# Fitting a minibinder to a greasy site with charged edges

A protein surface that mixes leucines, isoleucines and a methionine with acidic side chains poses a double problem. A binder must cover the nonpolar groups while leaving the charges either water or a suitable partner. Here that surface belongs to a type II secretion system F family protein from Clostridium tertium, possibly just one domain of it, and the binder is a helical protein of 74 residues.

Target sequence: MKKIKLIFNKSDFNSLSLLSGNMAMLHKEGISLLIMMDLLTELPLRKTYKESIRNIKNFIAEGKSLNDSFNEFNDLYPEFFVGMVSMGEKSTMIKLAFSNLQLKMF

Starting binder: EEEEESSIVKVIKNLLKRLQKRGDVNPSFIHMLFRYLEKEVKKGGGKGEGEEEKEEIEEAIKIVKQMLAKLKKR

Predicted starting complex, target first:
């Protein structure tokens, strides 16, 4: 069967699950976005995801929104992930949005 | 924001104290913080470092190790 770059394998879903769960917890604790990005790189992520987080940190430091920063890597972060992150960024519902994402992944 | 953050280590230490007090122990979250602190310890040998920064890191690591010990539990 042909390999499509946008098809997510098990390792990709593991990275996305780790990111969503830990982002929700960091947000709940009031951790700033820049510190959050630094901490997320310590998760056992697939290499490409770890590199994207470093780039996303730089974009945020330049003043980009979290949504726009993740959209620079839409081959790694599906629209449902970015949508849930974007919803959480704008409200106190971030933990609920990230929790829903984790449920869908399992 | 209003003043420059003293360090990420101080933020992490305060977070760990809150989590320890509430009894919130999430393995991947605690391991993430531990890995960050371990990397900061390796950096602490450079010139211009403060002894206060090293003490902050060591205090944070002590809290993390206590929490990790509870994860292995009894």
């Amino acid at each position: 069967m042909k390999k499509i770059k946008l098809i997510f394998n098990k390792s990709d879903f593991n990275s996305l699950s780790l990111l969503s769960g830990n982002m929700a917890m960091l947000h709940k604790e009031g951790i700033s976005l820049l510190i959050m990005m630094d901490l997320l790189t310590e998760l056992p992520l697939r290499k490409t995801y770890k590199e994207s987080i470093r780039n996303i940190k730089n974009f945020i430091a330049e003043g980009k929104s979290l949504n726009d920063s993740f959209n620079e890597f839409n081959d790694l972060y599906p629209e449902f992930f970015v949508g849930m992150v974007s919803m959480g960024e704008k409200s106190t519902m971030i933990k609920l949005a990230f929790s829903n994402l984790q449920l869908k992944m399992f | 924001e209003e003043e420059e953050e003293s360090s990420i280590v101080k933020v992490i230490k305060n977070l760990l104290k809150r989590l320890q007090k509430r009894g919130d122990v999430n393995p991947s979250f605690i391991h993430m913080l531990f890995r960050y602190l371990e990397k900061e310890v390796k950096k602490g040998g450079g010139k211009g470092e403060g002894e206060e920064e090293k003490e902050e890191i060591e205090e944070a690591i002590k809290i993390v190790k206590q929490m990790l010990a509870k994860l292995k539990k009894r």

All structures here are models, and every effect on binding is an estimate that no experiment has tested.

The binder presents its first two helices and their connecting loop to a largely helical site. The target's L26, I35, L39, L40 and L43 offer nonpolar surface, while its E29 and E42 offer negative charge. Each mutant is built from the best design so far and compared with it.

## Around the target's glutamates

Mutant 1 combines L19→N and K39→E. The binder's L19, in helix 1, only grazes target E29, while K39, in helix 2, lies against target E42 and forms a salt bridge with it. For this mutant, the predicted affinity declines. N19 gains a hydrogen bond to target E29, but the binder's new E39 sits near target E42. Trading attraction for repulsion probably costs more than the hydrogen bond returns.

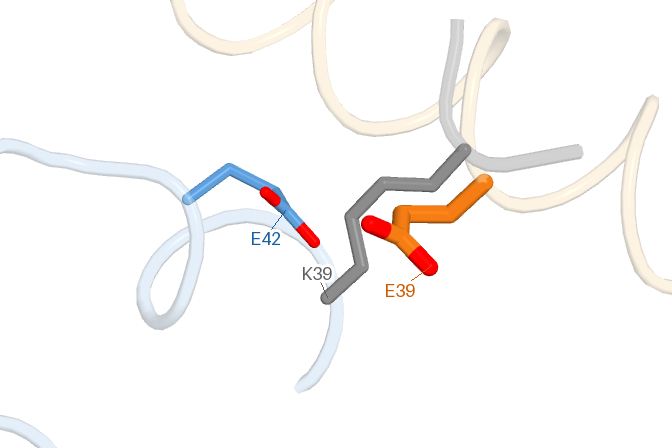
K39→E beside target E42, with the old side chain in gray, the new one in orange and the target in blue. These views use one predicted model apiece and draw its polar contacts as dashes; the description keeps to bonds found in a majority of the models.

Mutant 2 carries I8→Y and L15→R in helix 1, where I8 rests on target I35 and L15 on target E29. Modeled binding suffers badly. Y8 still meets target I35, and R15 lies along target E29 and hydrogen bonds to its backbone, but the binder's R18 loses its own bond to that backbone. The arginines may compete, or the larger side chains may crowd the helix.

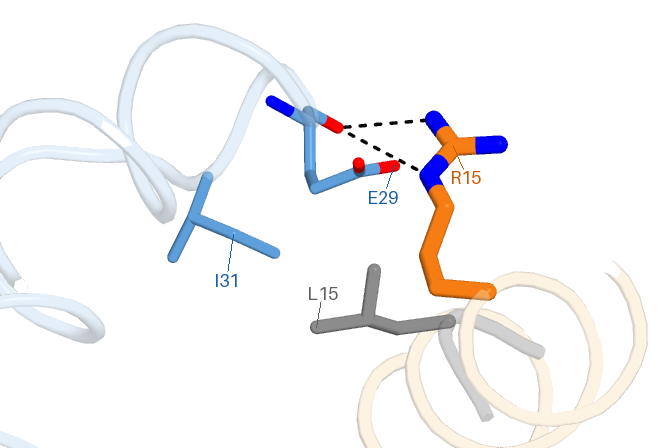
L15→R with target E29 and I31.

Mutant 3 changes the same two residues, which touch target I35 and E29, through I8→M and L15→P. Its predicted interface is far poorer than that of the best design so far. Both contacts survive, but the binder's R22 loses its salt bridge to target E29, and its N26 leaves target M25. Proline lacks the backbone NH that a helix needs, so a distorted helix 1 could explain these distant losses.

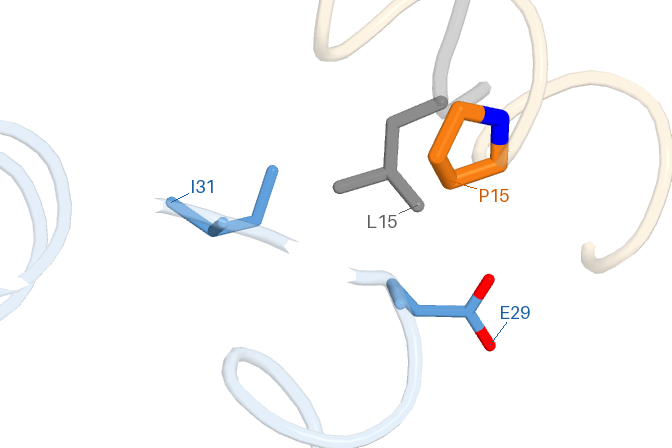
L15→P with target E29 and I31.

## The connecting loop and its flanking helices

Mutant 4 pairs L19→F with L33→Q. The binder's L19 skims target E29, and L33, in helix 2, sits against target L39. The computed affinity comes out far behind. F19 reaches target M25 and E29, and the binder's M32 picks up target E42, yet Q33 hardly reaches target L39. Losing a leucine pairing may outweigh those gains, although the bulky F19 could also be responsible.

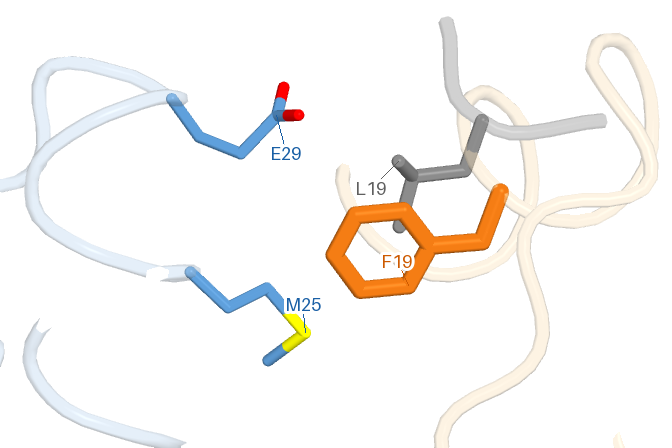
L19→F with target M25 and E29.

Mutant 5 brings together N26→T, S28→K and Y36→D. The binder's loop residue N26 touches target M25. In helix 2, S28 hydrogen bonds to target N22, and Y36 covers target L39 and E42. These replacements make predicted binding much weaker. The model finds no reliable placement for the binder, so new contacts cannot be read. An aspartate near target E42 and the loss of the serine's bond are both plausible causes.

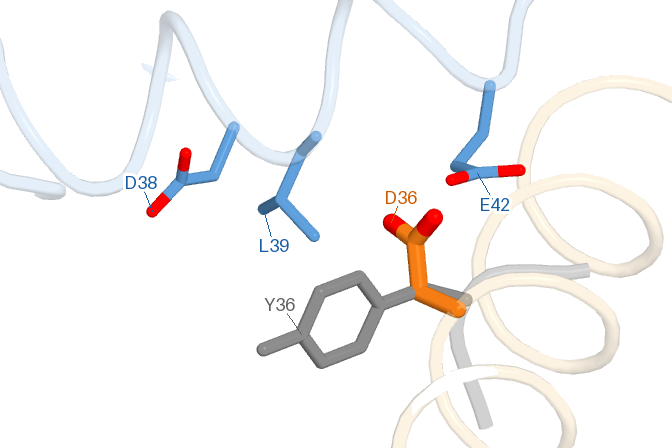
Y36→D, laid onto the earlier design's pose, with target D38, L39 and E42.

## The binder's basic side chains and their neighbors

Mutant 6 has R18→S and K39→L. The binder's R18 holds target E29 through both a salt bridge and a backbone hydrogen bond, while K39 pairs with target E42. The expected affinity falls steeply, and the binding arrangement becomes uncertain. Neither new residue is charged, so each glutamate presumably loses a partner.

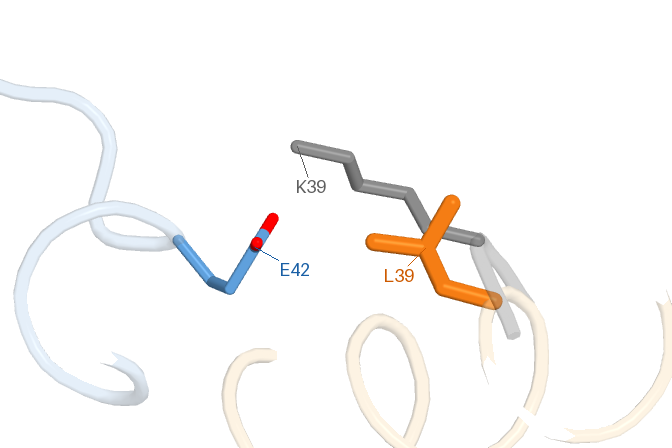
K39→L with target E42.

Mutant 7 introduces I8→R, L15→R and R18→K. The binder's I8 touches target I35, while L15 and R18 both engage target E29. Binding again suffers heavily in the model. R8 stays against target I35, and R15 lies on target E29 and bonds to its backbone, but K18 has no lasting contact. Charge alone seems insufficient at position 18, perhaps because arginine's longer reach and branched tip let it serve both side chain and backbone.

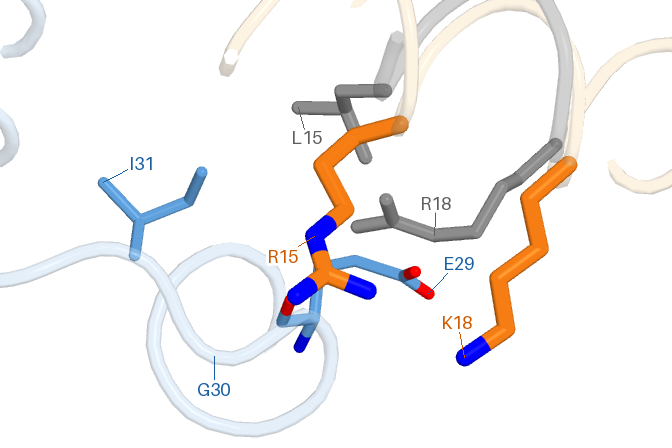
L15→R and R18→K with target E29, G30 and I31.

Mutant 8 combines R22→E, M32→F and R35→K. The binder's R22 forms a salt bridge with target E29, and R35 leans on target E42. Its M32 nestles among target N22, L26, L39, L40 and L43. The interface is predicted to be much worse, with no trustworthy pose. The binder's E22 could repel target E29, and a rigid ring may fit poorly where flexible methionine sits, but the effects cannot be separated.

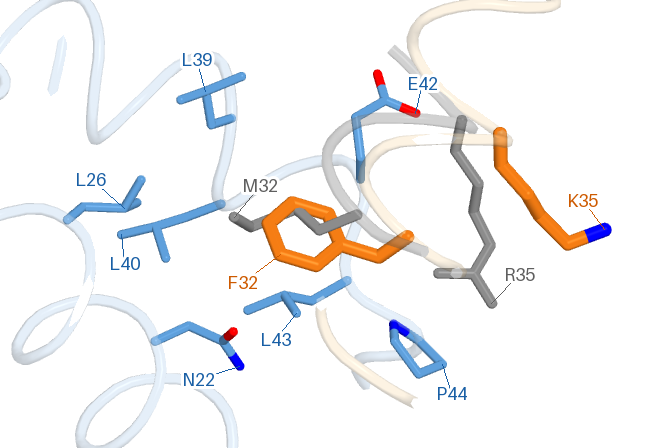
M32→F and R35→K with target N22, L26, L39, L40, E42, L43 and P44.

## Helix 1 and the target's loop

Mutant 9 carries I8→A, V11→Q and L15→A. The binder's I8 and L15 touch target I35 and E29 respectively, and V11 brushes target I31 and I35. The predicted affinity comes out ahead, making this the best design so far, and all three replacements carry forward. The alanines keep the old contacts, while Q11 hydrogen bonds to the backbone of target S32. Smaller side chains may let the helix settle and glutamine reach the loop, though no single replacement can claim the gain.

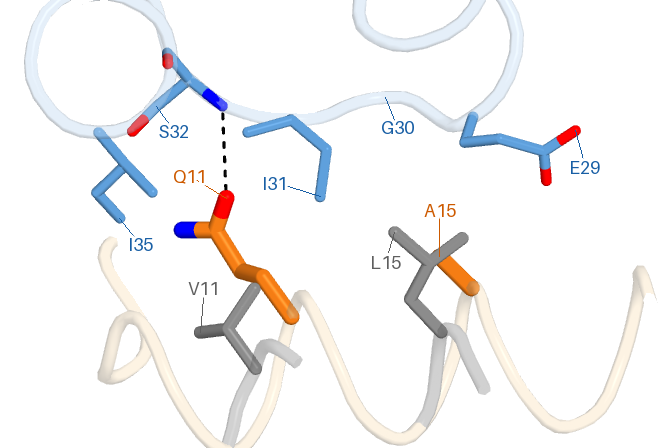
V11→Q and L15→A with target E29, G30, I31, S32 and I35.

## The interface's outskirts and helix 2

Mutant 10 makes V25→Y in the binder's connecting loop and R74→Q at its C terminus. Neither original residue touches the target consistently. The pair makes computed binding stronger, and both carry forward into the new best design so far. Neither new residue has a lasting target contact either, so the contacts do not explain the gain.

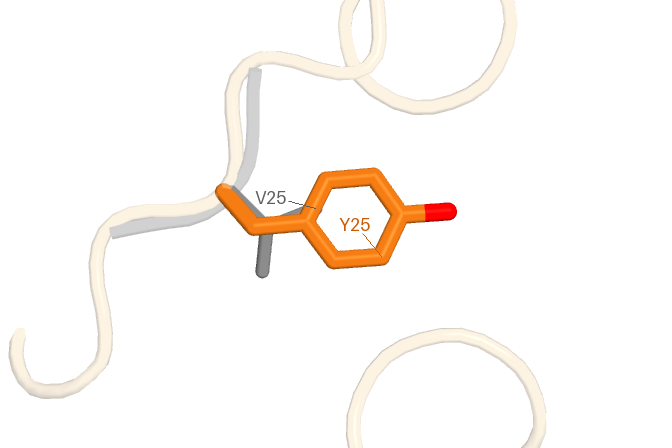
V25→Y, with no target residue near enough to draw.

Mutant 11 pairs F29→W with E53→I. The binder's F29 now rests on target M25 and L26, and its backbone hydrogen bonds to target N22. E53, in helix 3, has no regular target contact. The predicted affinity drops. W29 touches target N22 and M25 but gives up L26 and the hydrogen bond, and the binder's N26 loses target M25. I53 stays clear of the target, so an oversized ring is the likelier cause.

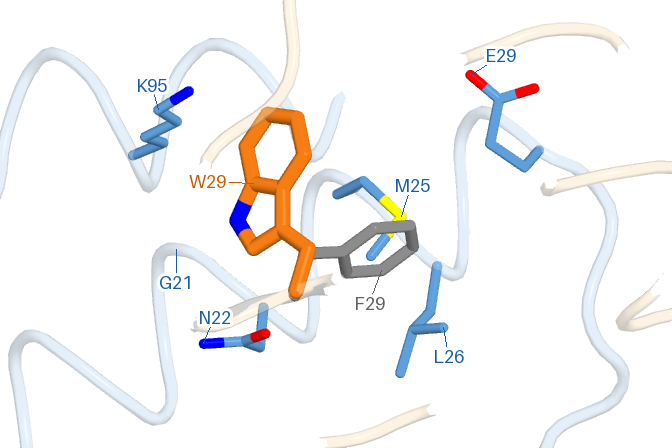
F29→W with target G21, N22, M25, L26, E29 and K95.

Mutant 12 has Q11→A, A15→I and Y36→R. The binder's Q11 bonds to the target's S32 backbone, A15 touches target E29, and Y36 rests on target L39. Modeled binding suffers. A11 loses the bond and only skims target I31 and I35. I15 meets target E29 and I31, while R36 keeps target L39 without gaining a salt bridge. The missing bond and renewed bulk at position 15 may both contribute.

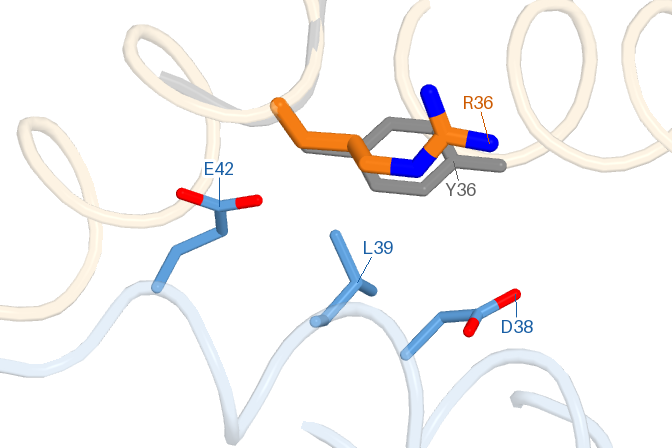
Y36→R with target D38, L39 and E42.

Mutant 13 combines A8→G, Q11→M and M32→Q. The binder's A8 touches target I35, Q11 bonds to target S32, and M32 fills the leucine cluster beside target N22. The predicted interface is far worse than that of the best design so far, and the binder has no dependable position. A polar amide would be costly to bury among leucines, while glycine may loosen helix 1.

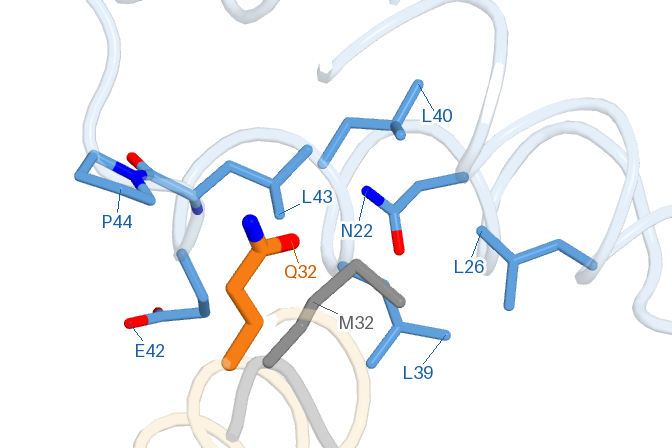
M32→Q, laid onto the earlier design's pose, with target N22, L26, L39, L40, E42, L43 and P44.

## Polar contacts across both helices

Mutant 14 carries Q11→M, R18→A and K39→R, replacing the binder's partners for target S32, E29 and E42 respectively. The expected affinity comes out behind. R39 forms salt bridges with both target D38 and E42. However, M11 simply rests on target I31, A18 scarcely reaches target E29, and the binder's F29 loses its backbone bond to target N22. The added salt bridge apparently cannot repay these losses.

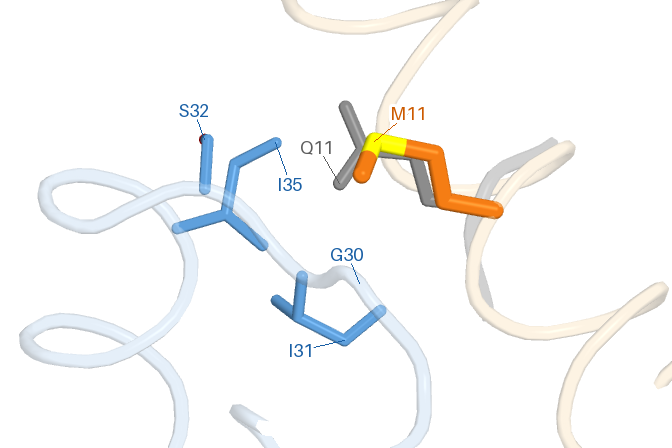
Q11→M with target G30, I31, S32 and I35.

Mutant 15 introduces R18→K, F29→I and K39→R. The binder's R18 grips target E29, F29 engages target N22, M25 and L26, and K39 pairs with target E42. The replacements make predicted binding weaker. I29 preserves the phenylalanine's contacts and R39 keeps the salt bridge, but K18 only brushes target E29. The binder's A15 gains target I31, and L19 gains target M25 as N26 loses it. Lysine's failure to reproduce the arginine's grip is the clearest suspect.

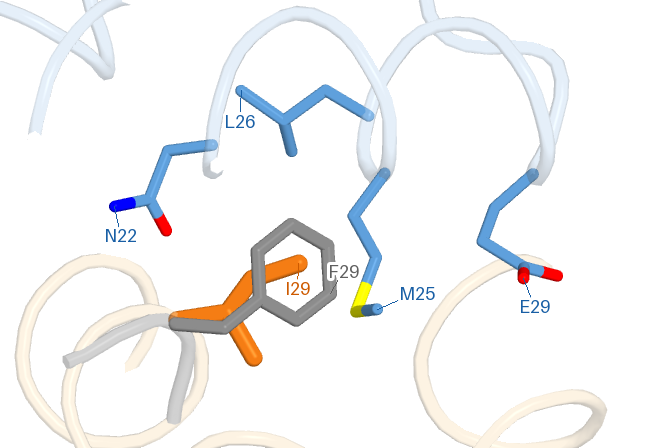
F29→I with target N22, M25, L26 and E29.

Mutant 16 combines A8→Q, Q11→L and L33→V. The binder's A8 touches target I35, Q11 bonds to the target's S32 backbone, and L33 meets target L39. The predicted affinity holds roughly steady, and the replacements are not kept. Q8 takes over the bond to target S32 and touches target I31 and I35, L11 rests on target I31, and V33 nearly loses target L39.

Elsewhere, the binder's L19 gains target M25, and R22 no longer sits near the like charge of target K28. Its I12 leaves target L39, and R18 loses its backbone bond to target E29. Gains and losses seem to cancel, and the loop's hydrogen bond can evidently come from either helical turn.

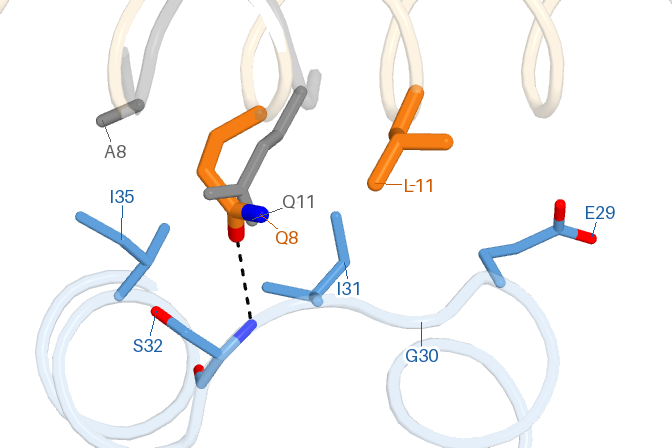
Q11→L and A8→Q with target E29, G30, I31, S32 and I35.

## What this target wants

The best design overall is mutant 10, which differs from the start by I8→A, V11→Q, L15→A, V25→Y and R74→Q. It is predicted to bind better than the starting design, and its interface is modeled with confidence.

Final binder: EEEEESSAVKQIKNALKRLQKRGDYNPSFIHMLFRYLEKEVKKGGGKGEGEEEKEEIEEAIKIVKQMLAKLKKQ

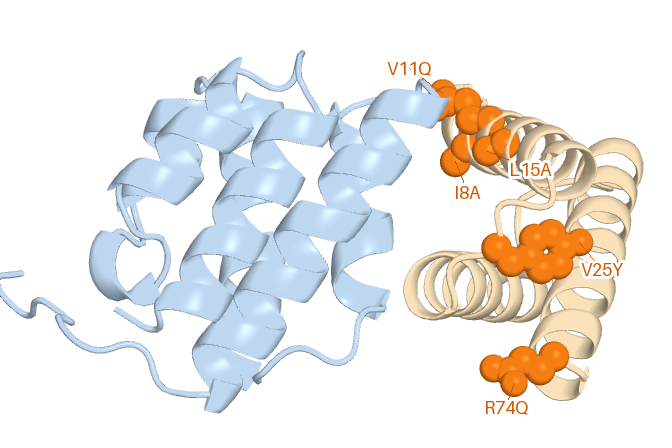
The final complex, with the target in pale blue, the binder in pale orange and the side chains that differ from the start as orange spheres.

Every mutant changes several residues, so these preferences are inferences. The predictions favor a nonpolar center: flexible M32 in the target's leucine cluster, F29 against target M25 and L26, and I12, L33 and Y36 around target L39. At the edges they favor positive partners for the glutamates, with R18 and R22 facing target E29, and R35 and K39 facing target E42. Arginine looks better suited than lysine to binder position 18.

Along helix 1, the predictions favor alanine at position 15 and a glutamine that reaches the target's S32 backbone, either Q11 with A8 or possibly Q8. The binder's N26 and S28 complete the interface at target M25 and N22, while Y25 and Q74 accompany a gain that remains unexplained.

The predictions argue against acidic side chains facing the target's glutamates, proline or arginine at binder position 15, tryptophan at 29, and a ring or polar amide at 32. An added contact seems worth little if it costs the binder one of these existing partnerships.